An antibody Fv against a Heyndrickxia minor capsid protein

The target is a minor capsid protein from Heyndrickxia: MMPHTVQLQSYSGSSRYGESYADPVTITHVRVVPKSQLKTQLTFGFNAETIDFASMLFIDVSTSKQITDGAEQDLKIVPKEKDKVIFKGKEYVIQSADELLAGDKVHHYECGLNGV

The starting binder is an antibody Fv: VH: QVQLQQSDAELVKPGASVKISCKASGYTFTNFYMHWAKQKPEQGLEWIGYIDPDDGNTKYNEKFKGKATLTADKSSSTAYMQLNSLTSEDSAVYFCKRNGPRHWGQGTTLTVSS VL: DIQMTQSPASLSVSVGETVTITCRASENVSKLFAWYQQKQGKSPQLLVYAASTLADGVPSRFSGSGSGTQYSLKINSLQSEDFGSYYCQHNRSNTWTFGGGTRLEIK

Modelled complex:
Amino acid sequence: MMPHTVQLQSYSGSSRYGESYADPVTITHVRVVPKSQLKTQLTFGFNAETIDFASMLFIDVSTSKQITDGAEQDLKIVPKEKDKVIFKGKEYVIQSADELLAGDKVHHYECGLNGV
Amino acid sequence: QVQLQQSDAELVKPGASVKISCKASGYTFTNFYMHWAKQKPEQGLEWIGYIDPDDGNTKYNEKFKGKATLTADKSSSTAYMQLNSLTSEDSAVYFCKRNGPRHWGQGTTLTVSS
Amino acid sequence: DIQMTQSPASLSVSVGETVTITCRASENVSKLFAWYQQKQGKSPQLLVYAASTLADGVPSRFSGSGSGTQYSLKINSLQSEDFGSYYCQHNRSNTWTFGGGTRLEIK
Repeated sequence: MMPHTVQLQSYSGSSRYGESYADPVTITHVRVVPKSQLKTQLTFGFNAETIDFASMLFIDVSTSKQITDGAEQDLKIVPKEKDKVIFKGKEYVIQSADELLAGDKVHHYECGLNGV
Repeated sequence: QVQLQQSDAELVKPGASVKISCKASGYTFTNFYMHWAKQKPEQGLEWIGYIDPDDGNTKYNEKFKGKATLTADKSSSTAYMQLNSLTSEDSAVYFCKRNGPRHWGQGTTLTVSS
Repeated sequence: DIQMTQSPASLSVSVGETVTITCRASENVSKLFAWYQQKQGKSPQLLVYAASTLADGVPSRFSGSGSGTQYSLKINSLQSEDFGSYYCQHNRSNTWTFGGGTRLEIK
């Protein structure tokens, strides 16, 4: 079930004037799962790293759509680390963005989000 | 700032082909489909089709299949439309437009003169 | 393909009047819908997107409404600079259709 909608602003660089981002693009048919609903493993020791996420964002290449000012198209934007995500008025930064493949093609993205 | 700069007006003979360019700047070219539209003088707009600049995939309005061929060059951020077997019915202004309602090219006037 | 029926095809009105232009889509377009104004010799200019959101710099006398298959553009208190052509467009499913246009002329 992919019931959610987010805005994504691709990170475009850093300068002496601060961080810059592309204009927002709306991505529909995504899923945002808060930390309280995730199966979180805490690993004690140094053989694993645990990235502490406020939420996980799931984007499905075939199901999710990108919308620019009310114009829909198939998903082409690739979510990346440092991108800004807005969900229900709250800002997040993508801390990790994993591609999950089906054959040679990306099937979906799993993005760890932390609040700003 | 997003800009779409189209090639100059063309005057061509019937039966010829023409290739109109649309150079994009100010955004990631491969993230957005590029659309093309036709407008004859004193007439409405017709959607021709789109190209996905990332993989070259296209979709055409049925009316323009065989007439128009859409391509894109990622390295130059330029979309192209080739129109074949030109007749006077192809005389029009042609626009490129990025997916999204805001950004149109300035238009390229094509005149097919016998 | 989704068909778009725009009406009226032309309209002759006076400054200060209120105008409504309508478009009907042959299928639900889920508010993925835009309205453009076009002056002769110019590219179309965006008025309304996402069915009801006014584009930056567009006067508040313009408004869009609608859902499903039925959409309208309303111009209150028409000004002399509002004469020209108007087009609707759906933006659903990667494909586009424009309405046939409405030419708005001074009475």

Antibody residues carry HC or LC for the heavy or light chain, and residues without a prefix belong to the target. Numbering runs sequentially along each chain and follows no antibody scheme. Every structure here is a model, and every verdict on binding is a prediction drawn from it, not a measurement.

The site centres on target residues Q66 to V78, a run of strands and loops with acids at D69, E72 and D74 and a lysine at K76. The first two heavy-chain CDRs cover the region around Q73 and K76 and reach across to V25, Q66 and T68. CDR-H3 meets D69, A71 and Q73, while the light chain lies along I67 to D74. Each variant is compared with the baseline, the best design so far, which at first is the starting Fv.

The first variant is HC Y33P, in CDR-H1. The tyrosine lies against Q73 and K76, hydrogen bonds to D74, and holds Q73 through its backbone. Incorporating HC Y33P is predicted to reduce affinity sharply. Proline keeps only the packing against Q73, and its neighbours in the loop let go of Q66, I77 and V25. New salt bridges from HC R98 to D69 and LC R92 to E72 do not make up for this. Proline has neither an amide hydrogen nor tyrosine's reach, and its constrained backbone probably unsettles the loop.

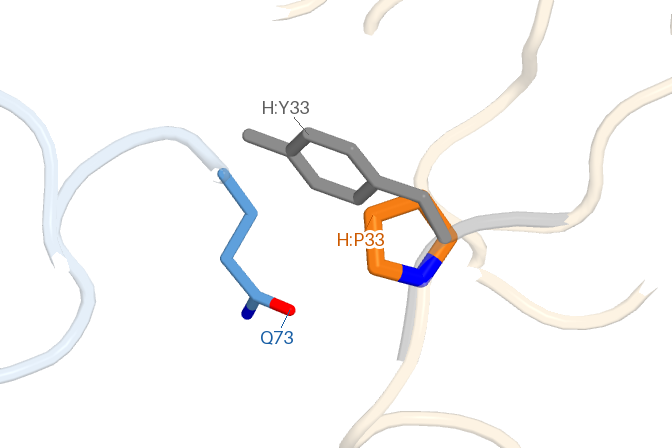
HC Y33P beside Q73, with the old binder laid onto the new pose, the old side chain in gray, the new one in orange and the target residue in blue. Only one of the repeated predictions is pictured each time, with dashes for its possible hydrogen bonds; only those that persist from model to model count as bonds in the text.

LC L32A shortens a CDR-L1 leucine that rests on I67, G70 and E72. If I had to sum up the prediction in a word, it would be neutral. Alanine only grazes G70, and CDR-L3 loses hydrogen bonds to E72 and the D74 backbone. The contacts do not explain why these losses go unpunished. The baseline keeps its leucine.

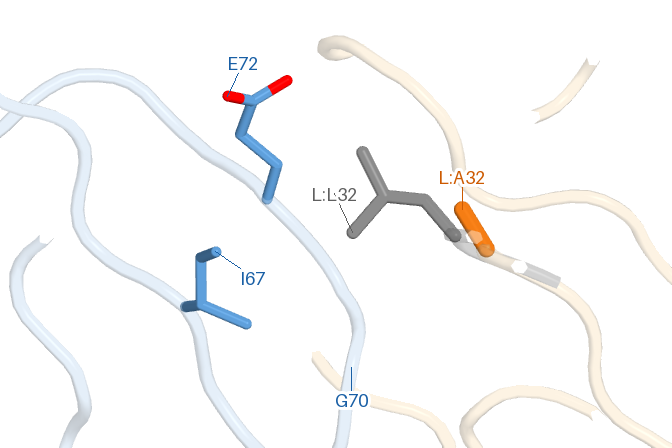
LC L32A with target residues I67, G70 and E72.

LC S30D puts an acid in CDR-L1, in place of a serine that has no steady contact with the target. This replacement, I note, improves the predicted affinity. The aspartate makes no lasting contact either, so an effect on loop conformation or longer-range electrostatics is only a guess. LC S30D is carried forward into the baseline. In this model HC R102 reaches D23 as well as D69, and LC S93 merely brushes E72.

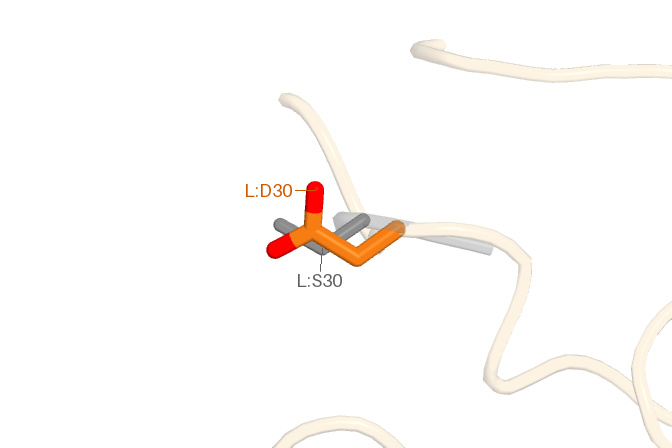
LC S30D, with no target residue near enough to be drawn.

HC D52Y replaces a CDR-H2 aspartate that sits against K76 and forms a salt bridge with it. The prediction classes this variant as strongly affinity-reducing. The model cannot place the antibody reliably, so there are no new contacts to read. HC D52 and HC D54 normally share the lysine, and a tyrosine both removes a complementary charge and probably crowds that spot.

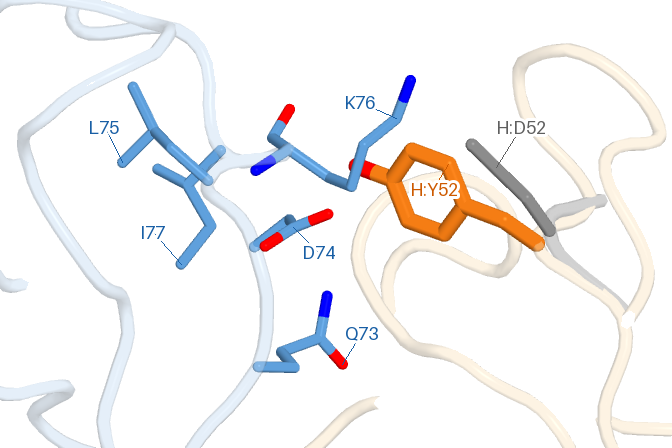
HC D52Y laid onto the earlier design's pose, beside target residues Q73 to I77.

LC R92Y changes a CDR-L3 arginine that makes only glancing contact with E72. The variant's computed affinity appears lower than that of the baseline. The tyrosine finds no stable partner. Elsewhere HC R102 loses its salt bridge to D23, LC L32 comes off I67, and the backbone hydrogen bond between LC N91 and E72 disappears. A positive charge near this acidic surface may be worth more than its slight contact suggests.

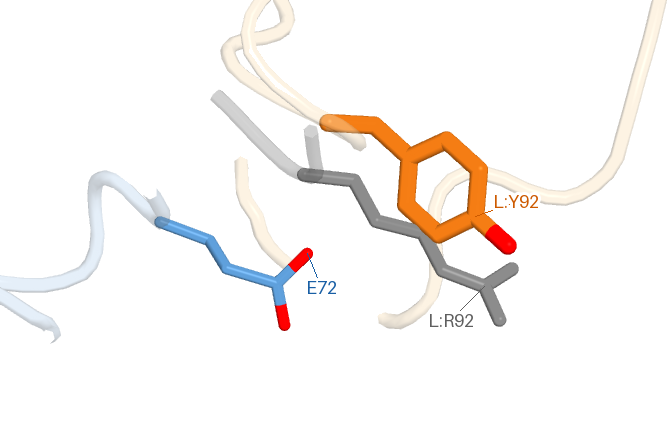
LC R92Y with target residue E72.

LC F33W enlarges a CDR-L1 aromatic that just reaches G70. As for binding, the model finds it unaffected. Tryptophan touches G70 just as lightly, which suggests that the larger ring fits but has nothing further to engage. The baseline retains phenylalanine.

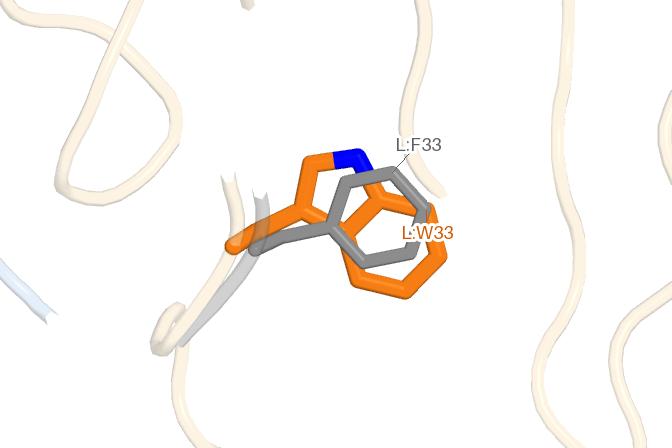
LC F33W, with no target residue close enough to appear.

HC R102T removes the CDR-H3 arginine that bridges to both D23 and D69. Incorporating it is expected to reduce affinity. Threonine still lies against D69 and hydrogen bonds to it, but the salt bridges are gone, as is the bond from HC N99 to the A71 backbone. A short, neutral hydroxyl seems a poor substitute for a long cation among these carboxylates.

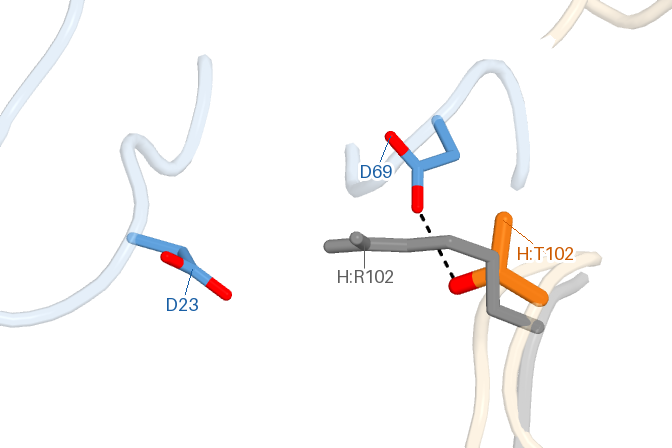
HC R102T with target residues D23 and D69.

LC S93N alters the CDR-L3 serine that brushes E72. In a word, the predicted effect is neutral. The asparagine makes a backbone hydrogen bond to E72, while HC N99 loses its hydrogen bonds to A71 and Q73. Gains and losses may offset each other, and the new bond does not require asparagine, since serine makes it in the starting design. The baseline is unchanged.

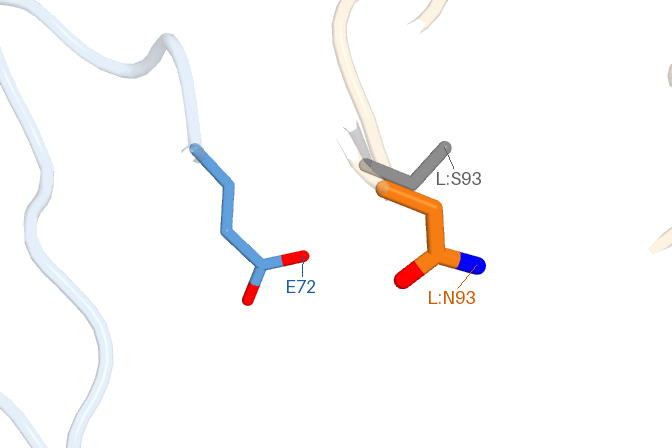
LC S93N with target residue E72.

LC N94D puts a charge on a CDR-L3 residue that lies against Q73 and hydrogen bonds to both the backbone and side chain of D74. Here I note weaker predicted affinity for the target. Those contacts vanish, leaving the new carboxylate close to that of D74. The shape hardly changes, so the likely cause is the exchange of an amide that donates hydrogen bonds for a group that repels its former partner.

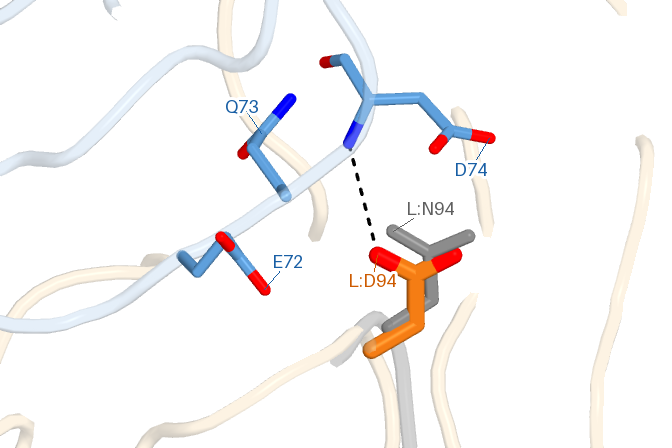
LC N94D with target residues E72, Q73 and D74.

LC R92W returns to the arginine at the edge of E72, this time with an indole. The model puts this variant in the strongly affinity-reducing class. Tryptophan skims E72 much as arginine does, and HC R102 again loses D23. That is little visible change for so large a drop. Loss of the charge may be compounded by a rigid ring that the loop accommodates poorly.

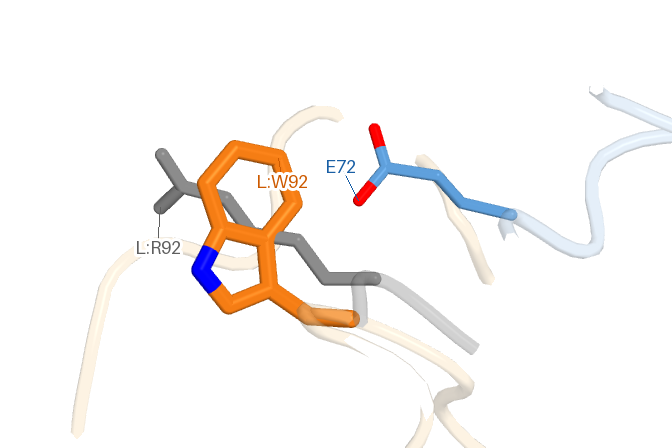
LC R92W with target residue E72.

HC F32T replaces the CDR-H1 phenylalanine that packs against V25 and T68 with a small polar residue. Its modelled affinity is, it seems, far lower than the baseline's. No dependable pose emerges. The ring presumably supplies nonpolar contact with the two target strands and may also brace CDR-H1, and threonine is probably too short for either job.

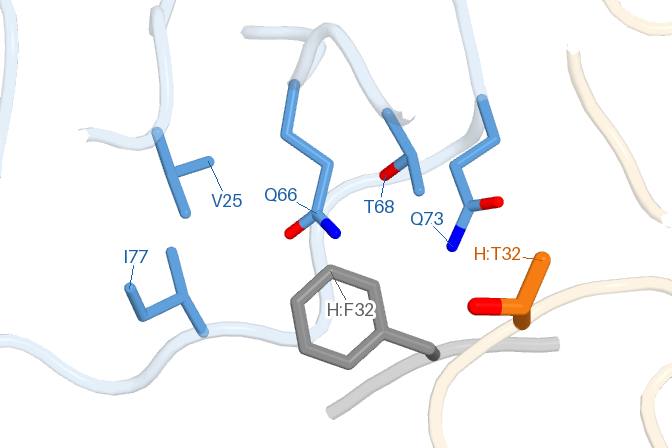
HC F32T with target residues V25, Q66, T68, Q73 and I77.

LC S93R places a cation where serine lightly touches E72. On this replacement, the prediction is that binding is unaffected. The arginine bonds to E72 through its backbone and forms no salt bridge, so the side chain here appears to matter little. HC R102 loses D23 without evident cost, which argues against blaming that bridge alone for the LC R92 results. Serine stays in the baseline.

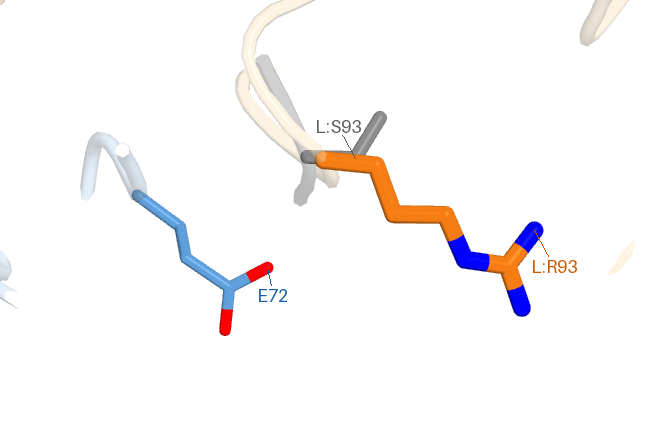
LC S93R with target residue E72.

LC R92L tries an aliphatic side chain in place of the arginine that grazes E72. Incorporating the leucine is predicted to reduce affinity. It keeps the faint contact with E72, and the bridge from HC R102 to D23 is again absent. Tyrosine, tryptophan and leucine differ in shape, but all are uncharged and more hydrophobic than arginine. I infer that the position favors a polar, positive side chain, although the direct contacts do not establish this.

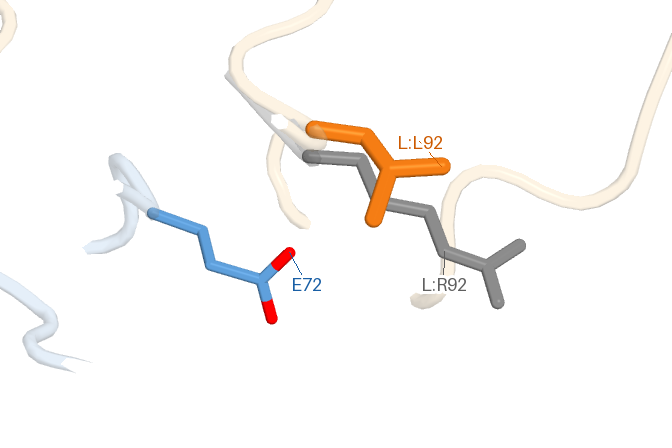
LC R92L with target residue E72.

HC F32V substitutes a small hydrophobe for the ring that rests on V25 and T68. The computed classification is affinity-reducing, by a wide margin. As with threonine, the model settles on no trustworthy pose. Since polar and nonpolar side chains of similar shape fare alike, hydrophobicity alone seems insufficient. The position probably needs the ring's size and flatness, or tolerates beta branching badly.

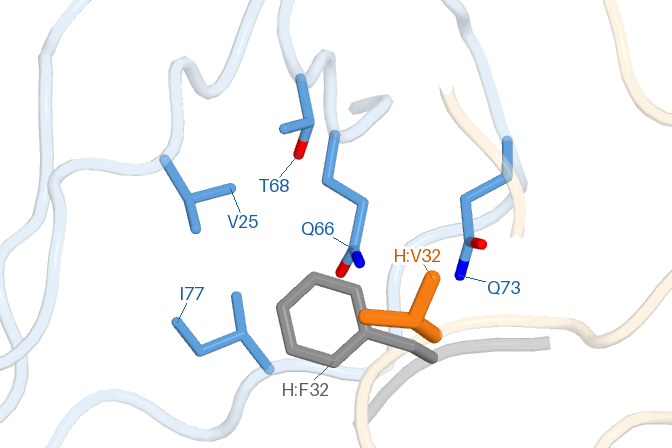
HC F32V with target residues V25, Q66, T68, Q73 and I77.

LC L32V trims the leucine lying over I67, G70 and E72. The variant's predicted affinity looks lower than the baseline's. Valine makes only light contact with G70, A71 and E72. HC N31 gains a backbone hydrogen bond to Q73, but HC N99 loses its bond to A71 and HC R102 its bridge to D23. Alanine is tolerated here, albeit in the starting background, so lost bulk is unlikely to be the whole explanation. Valine's branching next to the backbone may sit awkwardly in the loop.

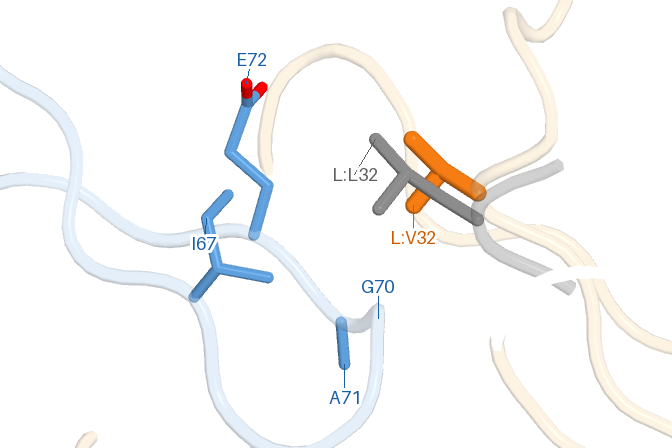
LC L32V with target residues I67, G70, A71 and E72.

HC N31Y enlarges a CDR-H1 asparagine that touches I77 and hydrogen bonds to Q66 through its backbone. With this replacement, modelled binding improves. Tyrosine preserves both contacts, extends the packing to V78 and hydrogen bonds to the V78 backbone. The likely reason is that its ring covers neighbouring aliphatic side chains while its hydroxyl reaches a main-chain partner too distant for asparagine. HC N31Y joins the baseline.

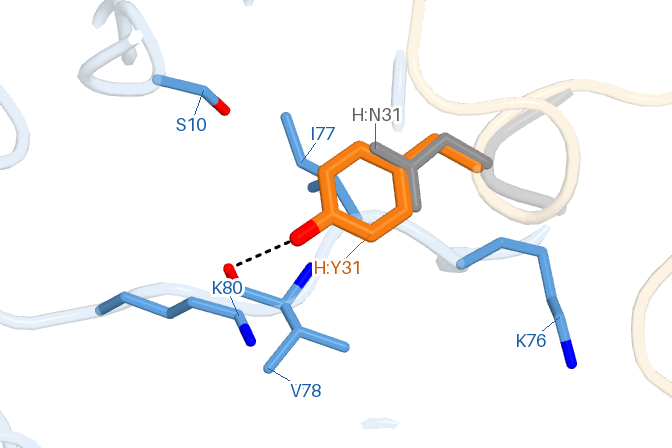
HC N31Y with target residues S10, K76, I77, V78 and K80.

The best design overall is LC S30D/HC N31Y, which is predicted to bind far better than the starting Fv: VH: QVQLQQSDAELVKPGASVKISCKASGYTFTYFYMHWAKQKPEQGLEWIGYIDPDDGNTKYNEKFKGKATLTADKSSSTAYMQLNSLTSEDSAVYFCKRNGPRHWGQGTTLTVSS VL: DIQMTQSPASLSVSVGETVTITCRASENVDKLFAWYQQKQGKSPQLLVYAASTLADGVPSRFSGSGSGTQYSLKINSLQSEDFGSYYCQHNRSNTWTFGGGTRLEIK

Its interface is modelled with confidence. It retains the starting contacts, including the backbone bond from LC S93 to E72, and adds those with V78. HC R102 here pairs with D69 alone.

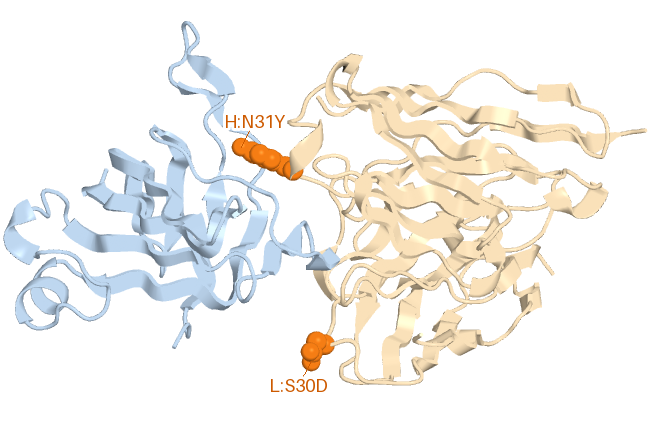
The whole final complex, with the target in pale blue, the binder in pale orange and the side chains of LC S30D/HC N31Y as orange spheres.

Taken together, the predictions favor an aromatic CDR-H1, with HC Y31 over I77 and V78, HC F32 on V25 and T68, and HC Y33 against Q73, D74 and K76. Around it they favor matched polar partners: an acid at HC 52 that shares K76 with HC D54, an arginine at HC 102 for D69, and an amide at LC 94 for D74. They also prefer arginine at LC 92 and aspartate at LC 30, for reasons that direct contacts leave open. LC 93 accepts serine, asparagine or arginine, LC 33 phenylalanine or tryptophan, and LC 32 leucine or alanine.

The changes to avoid, on these predictions, are proline at HC 33, small branched residues at HC 32, valine at LC 32, hydrophobic replacements at LC 92, an acid facing D74, and neutral replacements for the charges at HC 52 and HC 102.